Designing an antibody Fv against a bacterial cadherin-like domain

The target is a cadherin-like domain-containing protein from Gammaproteobacteria, possibly just one domain of it.

Target sequence: KDDSFTDGSETETVDEDGSLTDNVLTGTSSVDGPVTVKGFSVDINGDGTAESFTPGQTATIQGVGTLSIASNGDYTFTPVADYNGDVPVVSYTVTDGDTDVDSTLTIDINA

Starting Fv: VH: EVQLQQSGAELVKPGASVKLSCTASGFTLTNDSLHWVKQRPEQGLEWIGRIMQENGYTKYDPKFQGKATITADTSSNTAYLQLSSLTSEDTAVYYCAREDGWEYWGQGTTLTVSS VL: DIVLTQSQKFMSTSVGDRVSVTCKASQNVDDFFAWYQQKPGQSPKALIYSAKNRASGVPDRFTGSGSGTDFTLTISNVQSEDLAEYFCQQLDSTPLTFGGGTKLEIK

Predicted starting complex, target first:
């Protein structure tokens, strides 16, 4: 049984005072079945160590914004007001029930 | 307020089927998974399976395939657990739980299978 | 299936004490791991997600630690309301599995 699949890392852009809703699994498929997000992680306190979250939970990234990624890949990122700096890169794990793949989400904030 | 409300206790005979429900209130079930868990005092907590509410995709513990069927009706914000060919081993409390950190659990439904 | 073993089925402690509940996974689960509290007649209540993060409204006296295969829930300054059963869960691989539970009694 073939258990391989691929997922592309994502880069997305959001306006400084807006919010971004999109899907990290767009264009991702597996011949072995539906793919889901298993978890995600992001450095929430600026200490260089990512904290891990379950799908659907909201990560509050201090001084940056909030992020949630659901099992179906839908995510929402909302920057704090007037923030236009860097967003820590988000790592997430995708599975087809058999094989896991780690991917990244990069969010750029427009000034 | 966010809640998962489960259907009431059931007393059923061996060989029958039963359909338990779990209704969300205070939010719309969308892109989360909803899980079903069985609890018996001697066997503890056993994961039955989950459904992704948006697309209806399911995953089951193999031990429950053929026994359990999980469905959802997004228009009524309700998920269902159907259990078939009931035996005394199916006597348990059944919980639904939302995947959002597993912080939202229904109150549990007691199923008693008795001759 | 990933087996989670909570080697202590029962533990007894006193108000103000510090107690540690352990859970061992039969294989690496990274930090896809959670702890729950269940009081008699109630649903499980999430305490810890992702091995070490406290769930909403959980007092600071509950801390989770560990990764991979060895996990610990520590309750500092035990309170009388902490009388409950504590379960671990792995969320790394389906079927998702739970530990057998540890009943904490308060003298």
């Amino acid at each position: 049984k073939d258990d391989s699949f691929t997922d592309g890392s994502e880069t997305e852009t959001v306006d400084e005072d807006g919010s971004l809703t999109d899907n990290v699994l767009t264009g991702t498929s597996s011949v072995d079945g539906p793919v889901t997000v298993k978890g995600f992680s992001v450095d929430i306190n600026g200490d260089g160590t990512a904290e891990s979250f379950t799908p659907g939970q909201t990560a509050t990234i201090q001084g940056v914004g909030t992020l949630s990624i659901a099992s179906n890949g839908d995510y929402t990122f909302t920057p704090v007001a007037d923030y236009n700096g860097d967003v820590p890169v988000v790592s997430y794990t995708v599975t087809d029930g058999d094989t896991d793949v780690d991917s990244t989400l990069t969010i750029d904030i427009n000034a | 307020e966010v809640q998962l409300q489960q259907s009431g206790a059931e007393l059923v005979k061996p060989g029958a089927s039963v359909k338990l429900s779990c209704t969300a209130s205070g939010f719309t079930l969308t892109n989360d998974s909803l899980h079903w868990v069985k609890q018996r005092p001697e066997q503890g907590l056993e994961w039955i399976g989950r459904i992704m509410q948006e697309n209806g995709y399911t995953k089951y513990d193999p031990k429950f395939q053929g026994k359990a069927t999980i469905t959802a009706d997004t228009s009524s914000n309700t998920a269902y657990l159907q259990l078939s060919s009931l035996t005394s081993e199916d006597t348990a409390v059944y919980y639904c739980a939302r995947e959002d950190g597993w912080e939202y659990w229904g109150q549990g439904t007691t199923l008693t299978v008795s001759s | 299936d990933i087996v989670l073993t909570q080697s202590q089925k029962f533990m007894s402690t006193s108000v103000g004490d510090r107690v540690s509940v352990t859970c061992k996974a039969s294989q690496n689960v990274d930090d896809f791991f959670a702890w729950y509290q269940q009081k008699p007649g109630q649903s499980p209540k999430a305490l810890i997600y992702s091995a070490k993060n406290r769930a909403s409204g959980v007092p600071d006296r509950f801390t989770g630690s560990g990764s991979g295969t060895d996990f610990t829930l520590t309750i500092s300054n035990v309170q009388s309301e902490d009388l409950a059963e504590y379960f671990c869960q792995q969320l790394d691989s389906t079927p998702l599995t739970f530990g057998g539970g540890t009943k904490l009694e308060i003298k």

The site spans strand and loop residues, including Pro34, Thr36, Lys38, Ser52 to Gln57, and Ala70 to Asn72. Numbering is sequential along each chain; binder residues are marked VH or VL, and unmarked ones are the target's. All structures and outcomes here are computed predictions about the interface, not measurements. Each design modifies the running best, initially the starting Fv.

Q: What do threonine in place of VH Asp100 and serine in place of VL Tyr49 do to predicted affinity?

A: They raise it. In CDR-H3, threonine rests against Gly56 as aspartate did, perhaps helping by removing negative charge near an acidic target. The framework serine trades tyrosine's packing on Phe53 and Gln57 for a hydrogen bond to Gln57. Either could be responsible, and both carry forward.

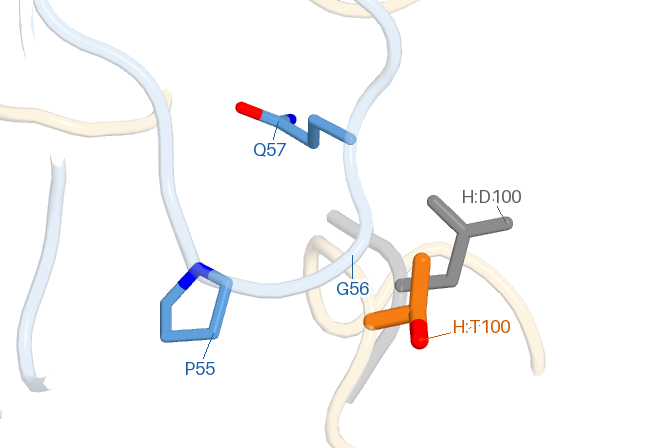
Threonine in place of VH Asp100 near Pro55, Gly56 and Gln57, with the old side chain gray, the new orange and the target blue. Only one of the repeated predictions is pictured each time, with dashes for its possible hydrogen bonds; the description keeps to bonds found in a majority of the models.

Q: Were the binder to carry glutamate in place of VH Asn31, tyrosine in place of VH Gly101 and threonine in place of VL Ser50, how would it fare?

A: Likely far worse than the running best. No reliable pose emerges. Previously, VH Gly101 in CDR-H3 hydrogen-bonded to Thr54 through its backbone, VL Ser50 lay against Ser52, and VH Asn31 grazed Asp74. A ring may crowd the glycine's spot, and glutamate may repel Asp74.

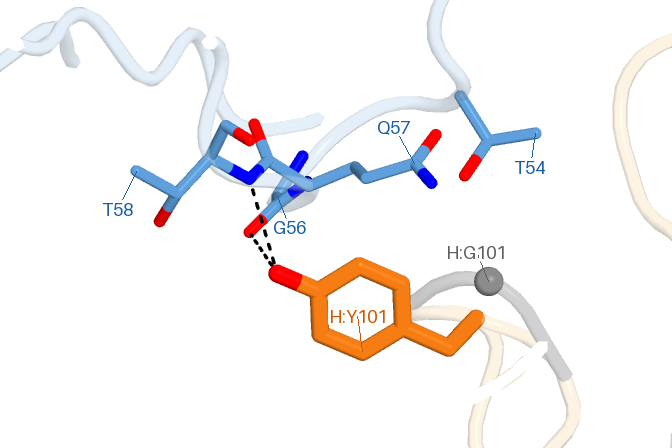
Tyrosine in place of VH Gly101, with Thr54, Gly56 and Gln57.

Q: Could you tell me whether tryptophan in place of VH Tyr57, isoleucine in place of VH Gly101 and aspartate in place of VL Asn53 improve or spoil modelled binding?

A: They spoil it badly, leaving the Fv's placement uncertain. VH Tyr57 had leaned on Pro34, and VL Asn53, in CDR-L2, had touched Glu51 and bonded to Ser52's backbone. Aspartate could repel Glu51, while isoleucine may obstruct the glycine's approach to Thr54.

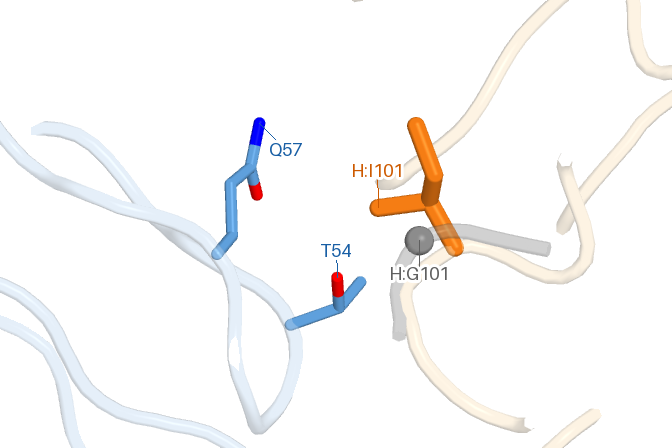
Isoleucine in place of VH Gly101, with Thr54 and Gln57.

Q: Briefly, how do threonine in place of VL Ser49, asparagine in place of VL Ser50 and glutamine in place of VL Asp92 change predicted binding?

A: They erode it sharply. Threonine keeps the bond to Gln57, and asparagine extends its contact from Ser52 to Phe53 and Thr54. Glutamine, in CDR-L3, still hydrogen-bonds to Lys38 but cannot form aspartate's salt bridge. That loss may outweigh both the added contacts and relief from the like charge of the target's Asp100.

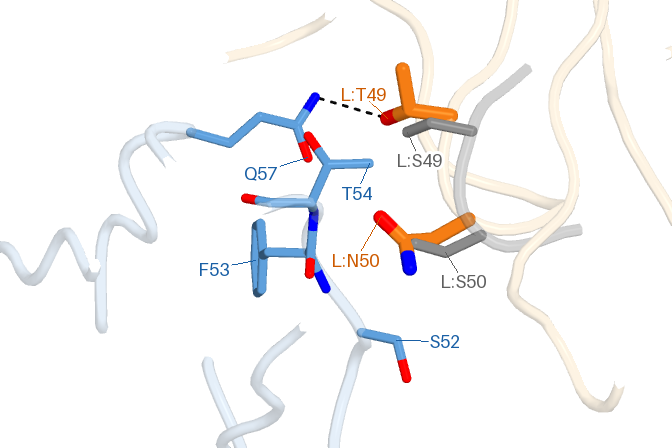
Asparagine in place of VL Ser50 and threonine in place of VL Ser49, with Ser52, Phe53, Thr54 and Gln57.

Q: Is a design with glycine in place of VL Ser49 and arginine in place of VL Asp92 an upgrade or a downgrade?

A: A steep predicted downgrade, with no dependable binding arrangement. Glycine lacks the hydroxyl for bonding to Gln57. Arginine puts positive charge where aspartate paired with Lys38, plausibly turning attraction into repulsion.

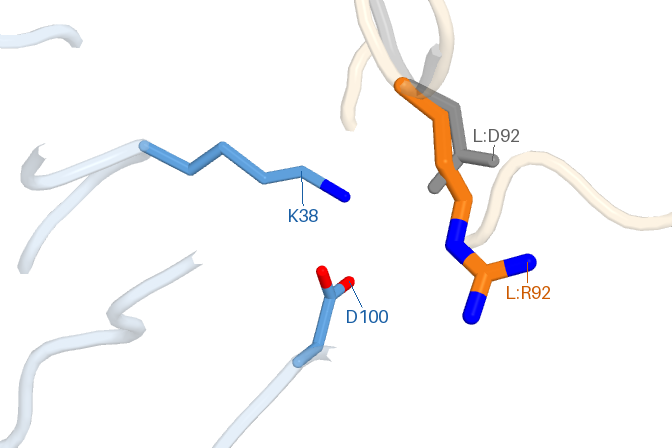
Arginine in place of VL Asp92, overlaid on the earlier pose, with the target's Lys38 and Asp100.

Q: What's the likely effect of arginine in place of VL Ser50, lysine in place of VL Asn53 and tryptophan in place of VL Asp92?

A: Likely a large loss in binding, and the complex cannot be modelled with confidence. Long side chains replace the compact CDR-L2 pair beside Ser52 and may not fit, despite the acidic Glu51 nearby. Tryptophan also removes the charge that paired with Lys38.

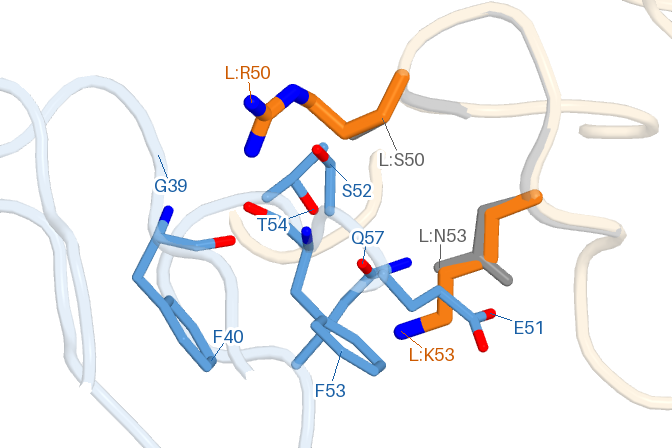
Arginine in place of VL Ser50 and lysine in place of VL Asn53, overlaid on the earlier pose, with Glu51, Ser52 and Phe53.

Q: What do valine in place of VH Asn31 and leucines in place of VH Ser33 and VH Met52 do to predicted affinity?

A: They raise it. CDR-H1, formerly just brushing the target, now settles against it. Valine packs against Ala70 and Asn72 and bonds backbone to backbone with Ser71 and Asn72. VH Leu33 lies on Ser71 and bonds to it through its backbone. In CDR-H2, VH Leu52 touches Asn72, whereas methionine touched Thr36. VH Asp32 gains a bond to Ser71, and CDR-H3 engages Pro55. Moderate hydrophobic side chains seem to seat the loop, and all three mutations carry forward.

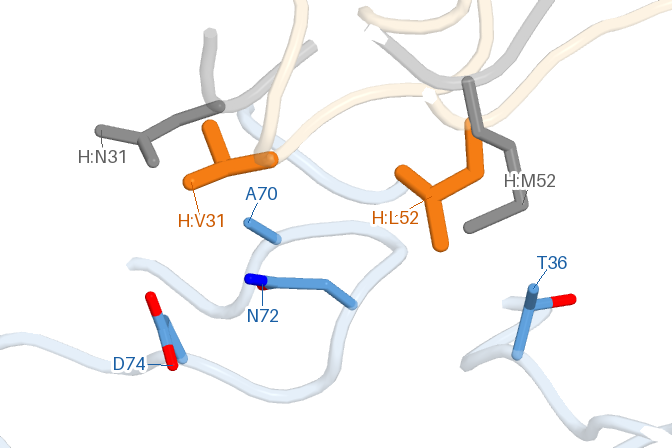
Valine in place of VH Asn31 and leucine in place of VH Met52, with Thr36, Ala70 and Asn72.

Q: Were the binder to carry tyrosine in place of VH Leu52, serine in place of VH Glu99 and arginine in place of VL Asn53, how would it fare?

A: Likely far worse. Arginine gains a salt bridge to Glu51 and other contacts, and tyrosine still touches Asn72. However, serine gives up glutamate's contact with Pro55, and VH Val31 loses its backbone bonds and its packing on Ala70. The new salt bridge apparently cannot compensate for a loosened CDR-H1.

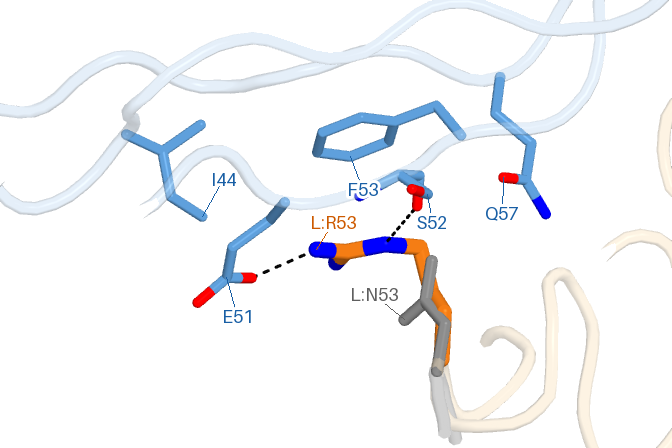
Arginine in place of VL Asn53, with Glu51, Ser52 and Phe53.

Q: Could you tell me whether proline in place of VH Gln53, aspartate in place of VH Tyr57 and isoleucine in place of VL Leu96 improve or spoil modelled binding?

A: They improve it, and all carry forward. Neither VH 53 nor VL 96 has lasting target contact, before or after. Aspartate stays against Pro34 but drops tyrosine's contacts with Thr36 and Asp96, and VH Thr100 loses a bond to Pro55. The contacts do not explain the gain; proline might stiffen CDR-H2.

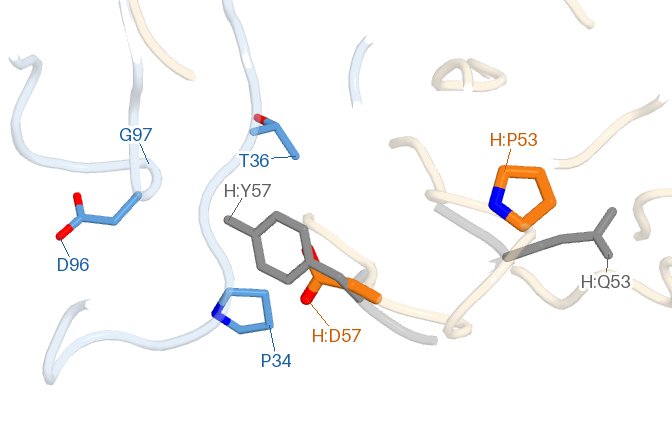
Aspartate in place of VH Tyr57 and proline in place of VH Gln53, with Pro34, Thr36 and Asp96.

Q: Briefly, how do tyrosines in place of VH Leu33 and VL Ser49, with arginine in place of VL Asn53, change predicted binding?

A: They erode it sharply. Arginine again pairs with Glu51, now forfeiting the bond to Ser52, and VL Tyr49 touches Gln57 without serine's hydrogen bond. VH Tyr33 reaches Thr36, but both it and VH Val31 lose backbone bonds to Ser71, suggesting that the ring displaces the loop.

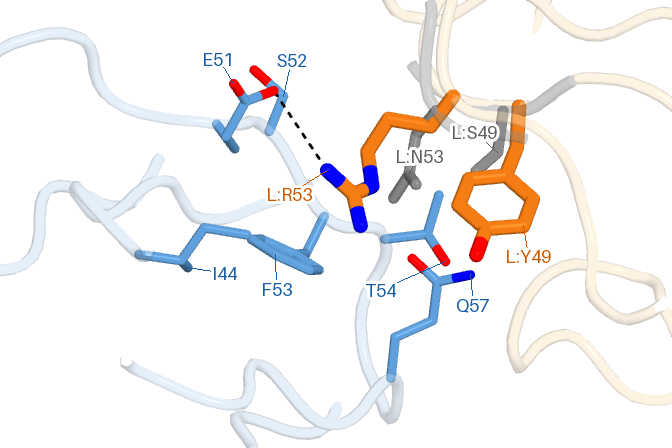
Arginine in place of VL Asn53 and tyrosine in place of VL Ser49, with Glu51, Phe53 and Gln57.

Q: Is a design with phenylalanine in place of VH Leu33 and proline in place of VH Leu52 an upgrade or a downgrade?

A: A steep predicted downgrade. Phenylalanine, like tyrosine, reaches Thr36 but loses the backbone bond to Ser71, while proline leaves Asn72. VH Val31 loses its backbone bonds too. Although VH Glu99 picks up Ser71, an aromatic ring again appears to unseat CDR-H1.

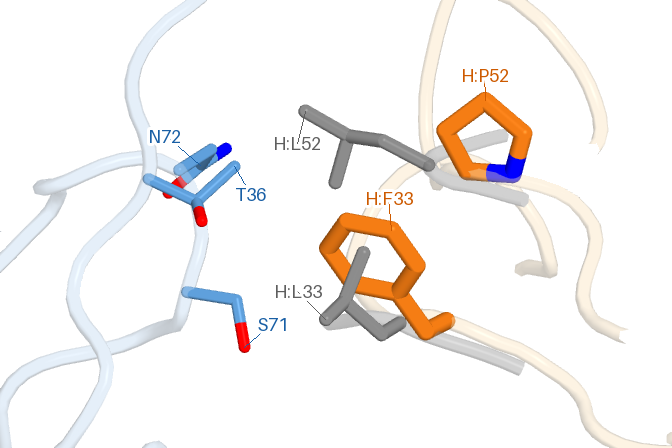
Phenylalanine in place of VH Leu33 and proline in place of VH Leu52, with Thr36, Ser71 and Asn72.

Q: What's the likely effect of valine in place of VH Asp32 and leucine in place of VH Gly101?

A: Likely a large loss in binding. Valine only skims the surface where aspartate hydrogen-bonded to Ser71. Leucine packs against Thr54 and Gln57, but glycine's backbone bond disappears, as does the bond from VL Ser49 to Gln57. Nonpolar contact seems a poor substitute here.

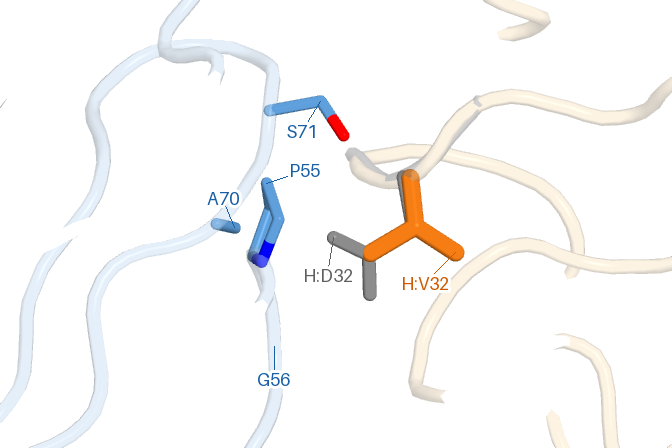
Valine in place of VH Asp32, with Pro55, Ala70 and Ser71.

Q: What do lysine in place of VH Glu54 and threonine in place of VH Glu99 do to predicted affinity?

A: They lower it. Threonine preserves the contact with Pro55. Lysine, in CDR-H2, removes a like charge near Asp74, yet hardly reaches that residue and loses glutamate's hydrogen bond to Asn72, which probably matters more.

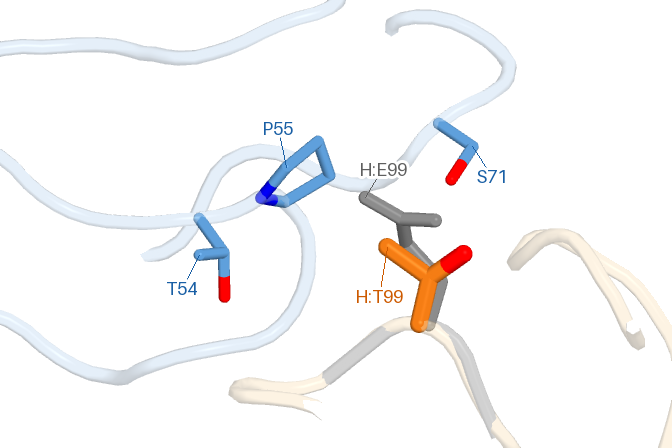
Threonine in place of VH Glu99, with Thr54, Pro55 and Ser71.

Q: Were the binder to carry methionine in place of VH Asp32 and tyrosines in place of VL Ser49 and VL Ser50, how would it fare?

A: Likely far worse, with no trustworthy pose. Methionine cannot reproduce aspartate's bonds to Ser71, and the rings may be too large where serines bonded to Gln57 and Ser52.

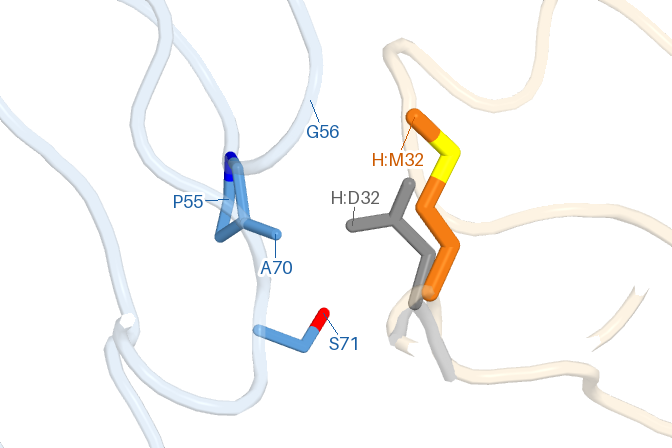
Methionine in place of VH Asp32, overlaid on the earlier pose, with Pro55, Ala70 and Ser71.

Q: Could you tell me whether asparagine in place of VH Leu33, histidine in place of VH Gly101 and threonine in place of VL Asp31 improve or spoil modelled binding?

A: They spoil it badly. Asparagine keeps the backbone bond to Ser71 without leucine's packing, and threonine, in CDR-L1, loses aspartate's bond to Ser52. Histidine trades the Thr54 bond for contact with Gln57, apparently displacing VH Thr100 and VL Ser49 from that residue.

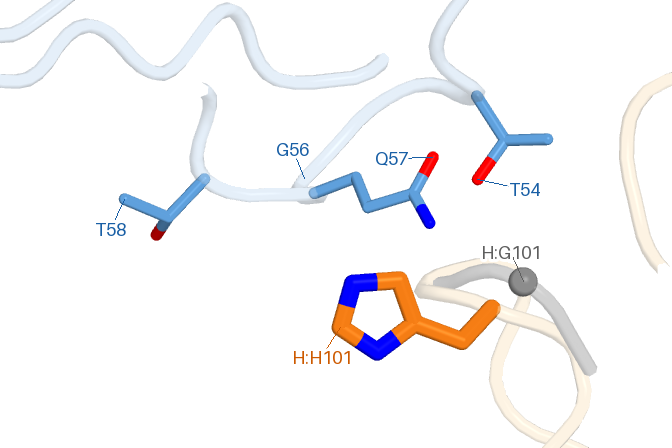
Histidine in place of VH Gly101, with Thr54, Gly56 and Gln57.

The best design is the one that adds VH Pro53, VH Asp57 and VL Ile96 to the earlier gains. It is predicted to bind far better than the start, with a confidently modelled interface.

Final Fv: VH: EVQLQQSGAELVKPGASVKLSCTASGFTLTVDLLHWVKQRPEQGLEWIGRILPENGDTKYDPKFQGKATITADTSSNTAYLQLSSLTSEDTAVYYCARETGWEYWGQGTTLTVSS VL: DIVLTQSQKFMSTSVGDRVSVTCKASQNVDDFFAWYQQKPGQSPKALISSAKNRASGVPDRFTGSGSGTDFTLTISNVQSEDLAEYFCQQLDSTPITFGGGTKLEIK

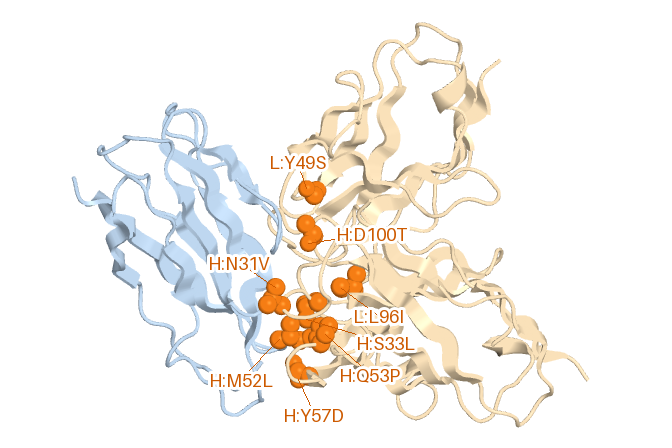
The final complex, with the target pale blue, the binder pale orange and side chains that differ from the start as orange spheres.

Since mutations always came in groups, preferences at single positions remain inferences. Against Ala70 to Asn72, the predictions favor a closely seated CDR-H1, with moderate hydrophobic side chains at VH 31, 33 and 52 and hydrogen-bonding carboxylates at VH 32 and 54. Along Thr54 to Gln57, they favor glutamate at VH 99, threonine at VH 100 and glycine at VH 101. Around Ser52 and Gln57, they favor compact polar residues at VL 31, 49, 50 and 53, and at Lys38, an aspartate at VL 92 beside the packing of VL Phe32.

They disfavor bulky side chains at VH 101, aromatic rings at VH 33, enlarging the VL serines, and giving up the Lys38 salt bridge. Designs that add positive charge toward Glu51 or Asp74 also fare worse, so preserving close hydrogen bonds looks more promising than chasing this target's negative charges.